The starting design was an antibody Fv against a DUF3168 domain-containing protein from an unclassified Rhodococcus. Its heavy chain was modelled over the end of a target helix and the following loop, with the light chain against a neighbouring loop. All structures and binding outcomes were computed, and none was measured.

Target sequence: MTFPDVLALLCESMTAELGVRTVTDLPPDFTPPIIQVVTIDDIPRDKPFNGRHLRTTVSVDVLYFGLKSGPDPLADLRALAERGSDWLNNWRADGIVVDERTRPVRRPDYNPKVLRYGGVVDFLCKPL

Starting design: VH: QVQLKQSDAELVKPGASVKISCKASGYTIGYAVYHWVKQKPEQGLDWIGYIDDDGTAIKYNEKFKDKVTLTADKSSSTASMHLNSLTSEDSAVYFCKRIQYMLEYWGQGTTLTVSS VL: DILMTQSHKFMSTSVGDRVSITCKASQDVYNRLAWYQQKPGRSPKVLIYSASNRATGVPDRFTGSGSGTDFTLTISNVQSEDLTDYFCQQLFKPPFTFGVGTKLELK

The two are predicted to dock like this:
């Protein structure tokens, strides 16, 4: 029994359908716009008496990086993050149910030139 | 705000190769993904594959992987599809579409006719 | 590959009517389905994504419904410009296959 690879499916689906580069690891000199998906927790659920876990909750931090160009780059980034959140809430995949934990909010970086929003999404997974 | 212009219709002989281009103009700044679709008369649509605008992410339909090579040139905002070893089965209209932030723009289509 | 079946190649209707076009997937594709409209000599245009979400600029008379394997595009108050071809496409698993299409014709 194997649980689905949530991050691989997300990267493929968001790239193909949203047309926004989606990665697990930021390239050293990445160019916005880009979405980074980072696992922050993987919590096993629903263990029977003498069996393996029937489910797991994979919590993913979805980070939206925006361009610093145009008349209102923060508004553009917020719009990207809201579209990403709406898409994620409607996203369905084999063995995965989505439950948004937090809406995307501004996540300032130590580098003030980085425009970033982030939200946490729970993926309730069952074995395939 | 974005227009996709595909290369002109092609009439070619069996065994030849062809390149179909898809050039984006207008507001083309930022990352985008190009999908390619084949349409034969009365047979509907076949998904060929996608490529992102700098050629880093590529996916092929296995049905086309030996027939088609996708390329992209970010500096010219052009995605291209190369078809090799043409047969009459490759005669079709080929479309590109560009996706950015869920905004979808289609090219006008390129008619390929393979005739002896 | 996931087979997408549109059981009616042709459907007849009248302006002002309500018509429903169906699409069946050979396996569960959840809500990962899009509907396209294509007019003669033109490129496809997306109407519905994620089974039920209307794309930007698409009139309210177009409604998508269904999930899993059975999907429906409903056109209420059919207009003369709606008498054209409609395709479904699954976006669950590559290759992202299309239905063969349904042509909506004047009765």
């Amino acid at each position: 029994m194997t649980f689905p690879d949530v991050l691989a499916l997300l990267c493929e689906s968001m790239t193909a359908e949203l047309g926004v580069r989606t990665v697990t690891d930021l390239p050293p000199d990445f160019t916005p716009p880009i979405i980074q998906v980072v696992t922050i927790d993987d919590i096993p659920r629903d263990k029977p008496f003498n069996g393996r876990h029937l489910r797991t909750t994979v919590s993913v931090d979805v980070l939206y990086f925006g361009l610093k160009s145009g008349p209102d780059p923060l508004a553009d980034l917020r719009a990207l993050a809201e579209r990403g959140s709406d898409w994620l809430n409607n996203w369905r995949a084999d063995g995965i149910v989505v439950d948004e934990r937090t809406r995307p909010v501004r996540r300032p970086d130590y580098n003030p030139k980085v425009l970033r929003y982030g939200g946490v999404v729970d993926f309730l997974c069952k074995p395939l | 705000q974005v227009q996709l212009k595909q290369s002109d219709a092609e009439l070619v002989k069996p065994g030849a190769s062809v390149k179909i281009s898809c050039k984006a103009s207008g507001y083309t700044i930022g990352y985008a993904v190009y999908h390619w679709v084949k349409q034969k008369p009365e047979q509907g649509l076949d998904w060929i594959g996608y490529i992102d605008d700098d050629g880093t992410a590529i996916k092929y339909n296995e049905k086309f992987k030996d027939k088609v090579t996708l390329t992209a040139d970010k500096s010219s905002s052009t995605a291209s599809m190369h078809l090799n070893s043409l047969t009459s089965e490759d005669s079709a209209v080929y479309f590109c579409k560009r996706i950015q932030y869920m905004l979808e723009y289609w090219g006008q289509g390129t008619t390929l006719t393979v005739s002896s | 590959d996931i087979l997408m079946t549109q059981s009616h190649k042709f459907m007849s209707t009248s302006v002002g009517d309500r018509v429903s076009i169906t699409c069946k997937a050979s396996q569960d594709v959840y809500n990962r389905l899009a509907w396209y409209q294509q007019k003669p000599g033109r490129s496809p245009k997306v109407l519905i994504y994620s089974a039920s979400n209307r794309a930007t600029g698409v009139p309210d008379r177009f409604t998508g419904s269904g999930s899993g394997t059975d999907f429906t595009l409903t056109i209420s108050n059919v207009q003369s410009e709606d008498l054209t071809d409609y395709f479904c496409q699954q976006l669950f698993k590559p290759p992202f296959t299309f239905g063969v299409g349904t042509k909506l014709e004047l009765k």

Numbering ran sequentially along each chain. Heavy-chain Tyr101 and Met102 made backbone hydrogen bonds with target Leu18, while heavy-chain Tyr31, Val33 and Ile99 surrounded target Gly19. Light-chain Arg32 formed a salt bridge with target Glu17, and light-chain Tyr30 lay along target Arg92 to Asp94. This design was the first reference, the running best against which each trial was compared.

Trial 1 changed heavy-chain tyrosine 31 to isoleucine and isoleucine 99 to proline, and light-chain asparagine 31 to lysine and asparagine 53 to aspartate. By the model, the variant was far less likely to bind. No reliable pose emerged, so the cause was unclear. The heavy-chain edits both bordered target Gly19, where a proline might have distorted CDR-H3.

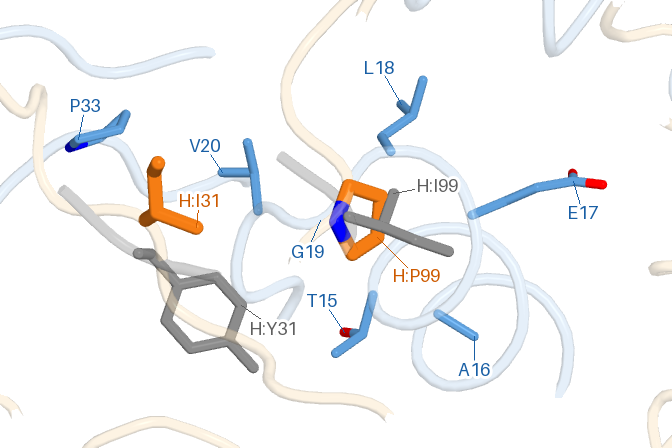
Heavy-chain tyrosine 31 to isoleucine and isoleucine 99 to proline near target Gly19 and Val20, with old side chains gray, new ones orange and target residues blue. Throughout, dashed lines are the polar contacts of just the one model drawn; some don't hold up in repeat predictions, and the text doesn't count them.

Trial 2 changed heavy-chain tyrosine 31 to asparagine and methionine 102 to glutamine, and light-chain tyrosine 30 to histidine and lysine 93 to arginine. The model rated this design far more likely to bind, and it became the reference. Heavy-chain Asn31 shifted toward target Thr31 and Pro32, and heavy-chain Asp54 gained hydrogen bonds to that threonine. Heavy-chain Gln102 kept the backbone bond with target Leu18. Light-chain His30 added a bond to the backbone of target Asp94, which light-chain Arg93 only grazed. The added polar contacts may have helped, but no edit was isolated.

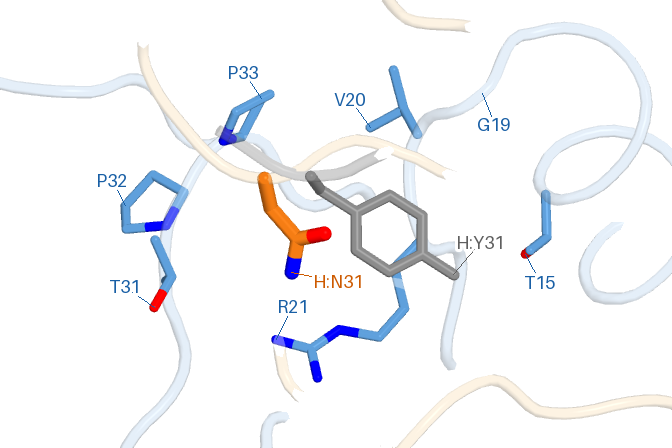
Heavy-chain tyrosine 31 to asparagine, with target Arg21, Thr31 and Pro32.

Trial 3 changed heavy-chain lysine 59 to arginine, and light-chain histidine 30 to asparagine, leucine 91 to phenylalanine and phenylalanine 96 to tryptophan. Binding became much less likely in the model. Heavy-chain Arg59 gained a salt bridge with target Glu12 and the larger rings packed on the helix, but heavy-chain Tyr50 lost Glu12 and light-chain Asn30 left target Asp94. The added bulk may have displaced useful contacts.

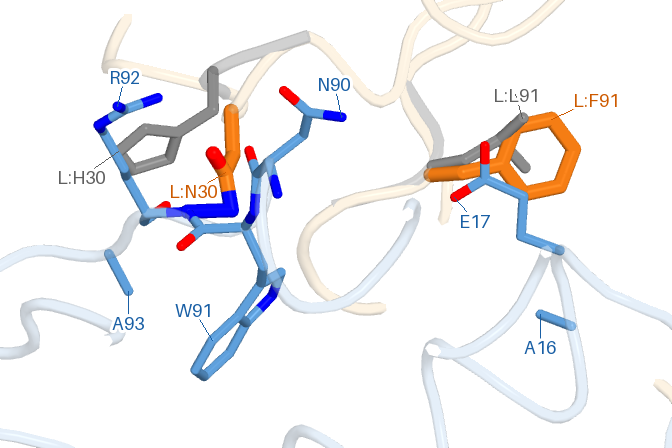
Light-chain histidine 30 to asparagine and leucine 91 to phenylalanine near target Glu17 and Arg92, with the old binder laid onto the new pose.

Trial 4 changed heavy-chain glutamine 100 to tyrosine and tyrosine 101 to leucine. The pair was modelled as more likely to bind and was carried forward. In CDR-H3, Gln100 had scarcely reached the target, whereas Tyr100 took over target Val20 and Pro33 from the old Tyr101. Heavy-chain Leu101 kept its backbone bond with target Leu18 and packed against Leu18, Leu80 and Arg83. Together they probably covered this largely nonpolar patch better.

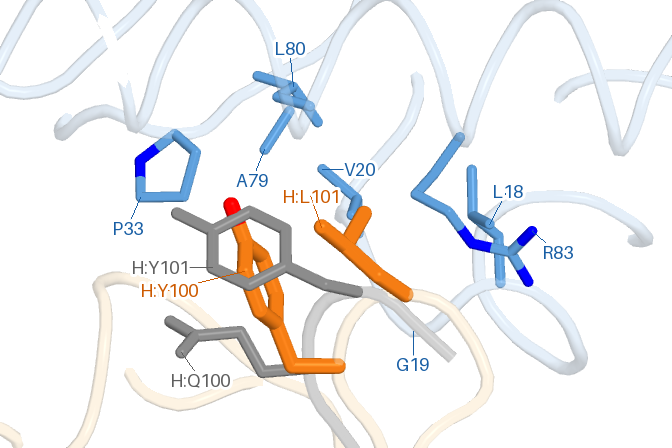
Heavy-chain glutamine 100 to tyrosine and tyrosine 101 to leucine, with target Leu18, Val20, Pro33 and Leu80.

Trial 5 changed heavy-chain isoleucine 29 to arginine, tyrosine 50 to histidine, aspartate 52 to glutamine and leucine 101 to tyrosine. The result was far less likely to bind, by the model. Heavy-chain Arg29 gained a salt bridge with target Asp76, and heavy-chain Gln52 bonded to the backbone of target Arg21. However, heavy-chain His50 lost target Glu12 and Ala16. Heavy-chain Tyr101 reclaimed target Val20 while Tyr100 beside it lost Val20 and Pro33, suggesting that the rings competed.

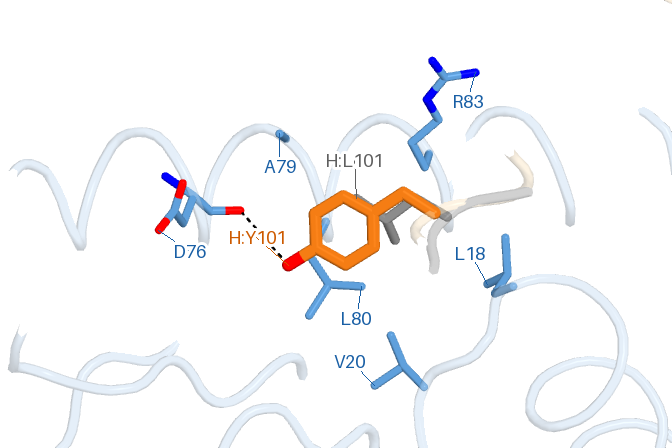
Heavy-chain leucine 101 to tyrosine, with target Val20, Asp76 and Leu80.

Trial 6 changed heavy-chain glutamine 102 to glutamate, and light-chain arginine 32 to glycine and phenylalanine 96 to leucine. The model judged binding far less likely and settled on no pose. Glycine could not replace the arginine's salt bridge with target Glu17 or its packing on target Trp91, a plausible cost that could not be separated from the other edits.

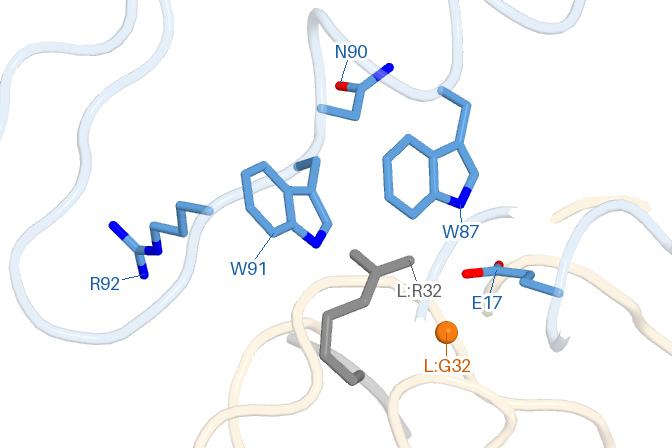
Light-chain arginine 32 to glycine, with target Glu17, Asn90 and Trp91.

Trial 7 changed heavy-chain glutamate 104 to glutamine, and light-chain asparagine 53 to aspartate and leucine 91 to isoleucine. This design was predicted to be more likely to bind and replaced the reference. Light-chain Asp53, in CDR-L2, turned a glancing contact with target Asn90 into a hydrogen bond. Light-chain Ile91 packed on target Glu17 as leucine had, and heavy-chain position 104 remained without a stable contact. The new bond was the visible gain, though not a proven cause.

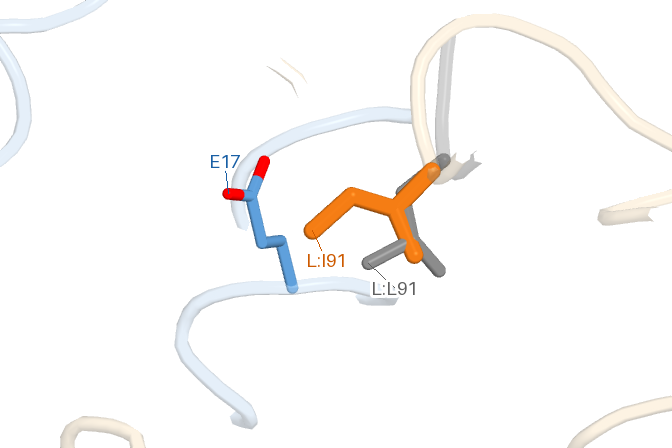
Light-chain leucine 91 to isoleucine, beside target Glu17.

Trial 8 changed heavy-chain tyrosine 50 to tryptophan and aspartate 52 to tyrosine, and light-chain phenylalanine 92 to arginine. The modelled likelihood of binding fell sharply. Heavy-chain Trp50 still covered target Thr15 and Ala16 but lost the hydrogen bond to Glu12, and heavy-chain Tyr52 gave up a salt bridge with target Arg21. Light-chain Arg92 traded packing on target Ala93 for a salt bridge with Asp94, which apparently did not compensate.

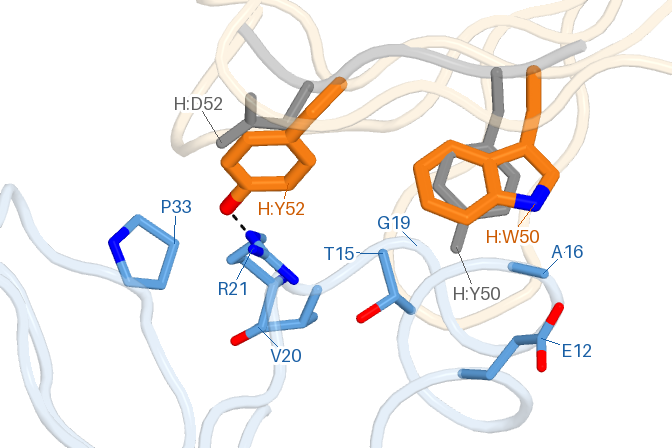
Heavy-chain tyrosine 50 to tryptophan and aspartate 52 to tyrosine, with target Glu12, Thr15 and Arg21.

Trial 9 changed heavy-chain asparagine 31 to aspartate and tyrosine 50 to lysine. By the model, binding was much less likely, and no dependable pose was found. The asparagine had only brushed the target, whereas the tyrosine had rested on target Glu12, Thr15 and Ala16, making loss of the ring the likelier cause.

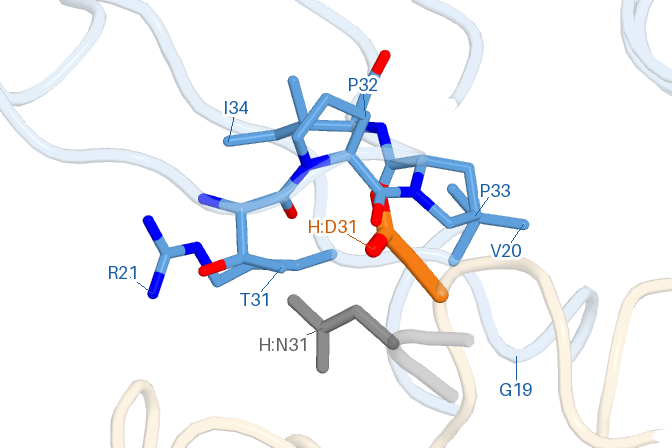
Heavy-chain asparagine 31 to aspartate near target Arg21 and Thr31, with the variant laid onto the earlier design's pose.

Trial 10 changed heavy-chain valine 33 to threonine and leucine 101 to glutamate, and light-chain arginine 32 to tyrosine. The variant was predicted to be far less likely to bind. Its pose was uncertain, but the edits would have put a charge against target Leu18 and Leu80, added polarity beside target Gly19 and removed the salt bridge with target Glu17.

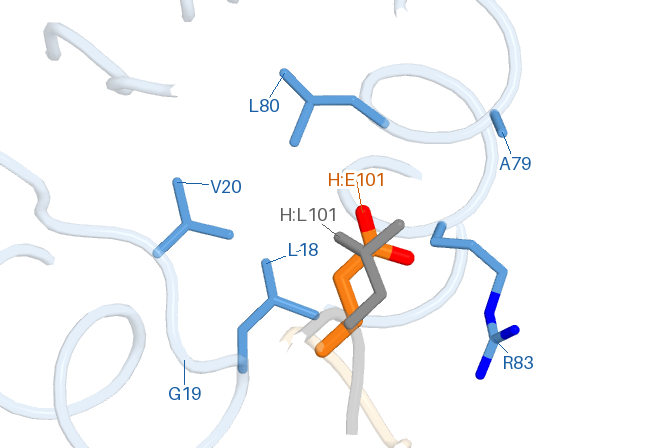
Heavy-chain leucine 101 to glutamate near target Leu18 and Leu80, with the variant laid onto the earlier design's pose.

Trial 11 changed heavy-chain asparagine 31 to tyrosine and light-chain aspartate 53 to serine. The model found it about as likely to bind, and the reference was kept. Heavy-chain Tyr31 packed on target Val20, Arg21 and Pro33, while light-chain Ser53 lost the bond to target Asn90. Either the effects cancelled or neither mattered much.

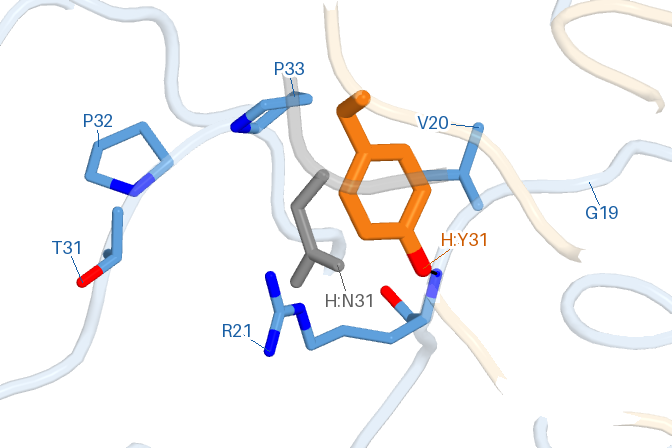
Heavy-chain asparagine 31 to tyrosine, with target Val20, Arg21 and Pro33.

Trial 12 changed heavy-chain tyrosine 50 to serine, isoleucine 99 to asparagine and leucine 101 to phenylalanine, and light-chain phenylalanine 92 to leucine. Binding was computed to be far less likely. Heavy-chain Phe101 kept the leucine's contacts, but heavy-chain Ser50 no longer held the helix. Heavy-chain Asn99 exchanged packing on target Gly19 for a bond to the Ala16 backbone, and light-chain Leu92 left target Ala93. Lost nonpolar packing probably contributed.

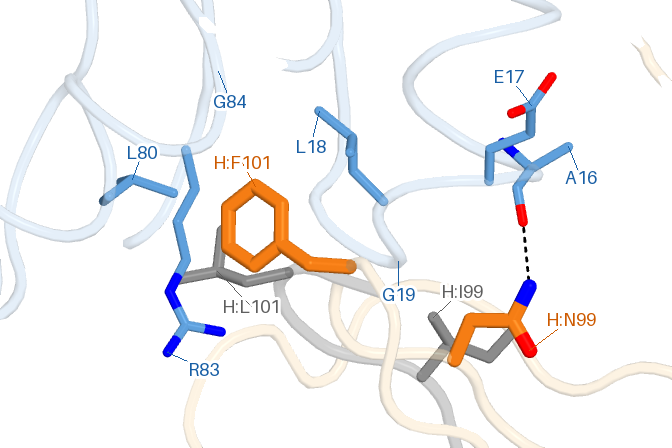
Heavy-chain isoleucine 99 to asparagine and leucine 101 to phenylalanine, with target Ala16, Gly19 and Leu80.

Trial 13 changed heavy-chain tyrosine 50 to leucine, and light-chain isoleucine 91 to glutamate and phenylalanine 92 to asparagine. This variant was less likely to bind, by the model. Heavy-chain Leu50 retained only target Ala16, and light-chain Asn92 lost target Ala93. Light-chain Glu91 sat close to target Glu17, where the like charges presumably repelled.

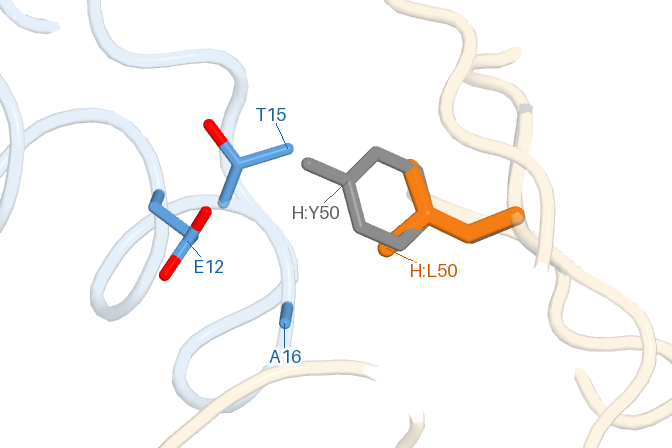
Heavy-chain tyrosine 50 to leucine, with target Glu12, Thr15 and Ala16.

Trial 14 changed heavy-chain tyrosine 27 to valine and lysine 59 to leucine. The model made binding far less likely. Heavy-chain Val27 lost the ring's contact with target Pro71. Heavy-chain Leu59 touched target Glu12 but could not pair with its charge, and heavy-chain Tyr50 also let go of it, probably leaving the carboxylate poorly partnered.

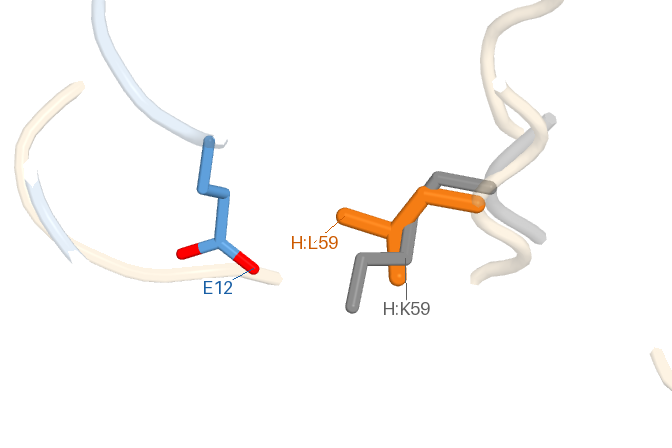
Heavy-chain lysine 59 to leucine, beside target Glu12.

Trial 15 changed heavy-chain asparagine 31 to arginine, alanine 57 to threonine and tyrosine 100 to leucine. The predicted chance of binding dropped steeply. Heavy-chain Arg31 packed on target Pro32 and Pro33, but heavy-chain Thr57 only skimmed target Arg21. Heavy-chain Leu100 lost target Val20 and Pro33, and heavy-chain Gln102 lost its backbone bond with target Leu18, suggesting that CDR-H3 had loosened.

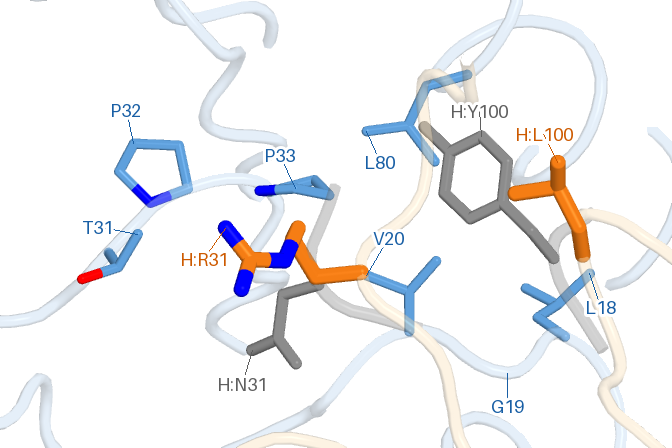
Heavy-chain asparagine 31 to arginine and tyrosine 100 to leucine, with target Val20, Pro32 and Pro33.

Trial 16 changed heavy-chain valine 33 to serine, tyrosine 50 to isoleucine and aspartate 52 to phenylalanine. By the model, it was far less likely to bind. Heavy-chain Ser33 gained a backbone bond with target Gly19, and heavy-chain Phe52 traded the salt bridge with target Arg21 for broad packing. Heavy-chain Ile50 lost the helix and heavy-chain His35 lost target Ala16, which seemingly outweighed those gains.

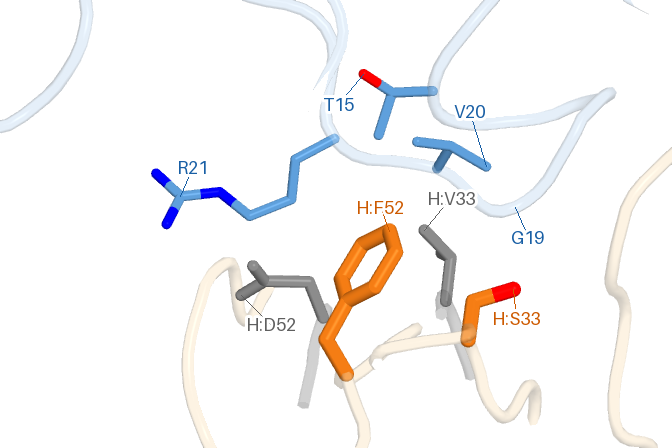
Heavy-chain valine 33 to serine and aspartate 52 to phenylalanine, with target Thr15, Gly19 and Arg21.

The best design overall came from trial 7 and included the edits of trials 2 and 4. It had a confidently predicted interface and, by the model, was far more likely to bind than the starting design.

Final design: VH: QVQLKQSDAELVKPGASVKISCKASGYTIGNAVYHWVKQKPEQGLDWIGYIDDDGTAIKYNEKFKDKVTLTADKSSSTASMHLNSLTSEDSAVYFCKRIYLQLQYWGQGTTLTVSS VL: DILMTQSHKFMSTSVGDRVSITCKASQDVHNRLAWYQQKPGRSPKVLIYSASDRATGVPDRFTGSGSGTDFTLTISNVQSEDLTDYFCQQIFRPPFTFGVGTKLELK

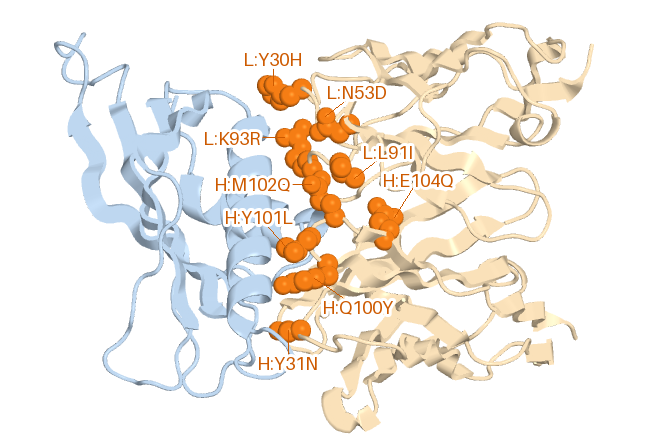
The final complex, with the target pale blue, the binder pale orange and side chains that differ from the start as orange spheres.

Because edits came in groups, individual preferences remained inferences. The predictions favored backbone hydrogen bonds from heavy-chain positions 101 and 102 to target Leu18, with an aromatic at 100 over target Val20 and Pro33 and a leucine at 101 against target Leu80. Nonpolar heavy-chain Val33 and Ile99 suited target Gly19. Heavy-chain Tyr50 combined packing on the helix with a hydrogen bond to target Glu12, and every variant replacing it fared worse.

Around this core, the model favored complementary charges: heavy-chain Lys59 for target Glu12, heavy-chain Asp52 and Asp54 for target Arg21, and light-chain Arg32 for target Glu17. Light-chain His30 and Phe92 suited the target loop at Ala93 and Asp94, while heavy-chain position 31 appeared to accept asparagine or tyrosine. The predictions argued against placing acids beside target Glu17 or Leu80, crowding CDR-H3 with adjacent tyrosines, and giving up established contacts for a new salt bridge.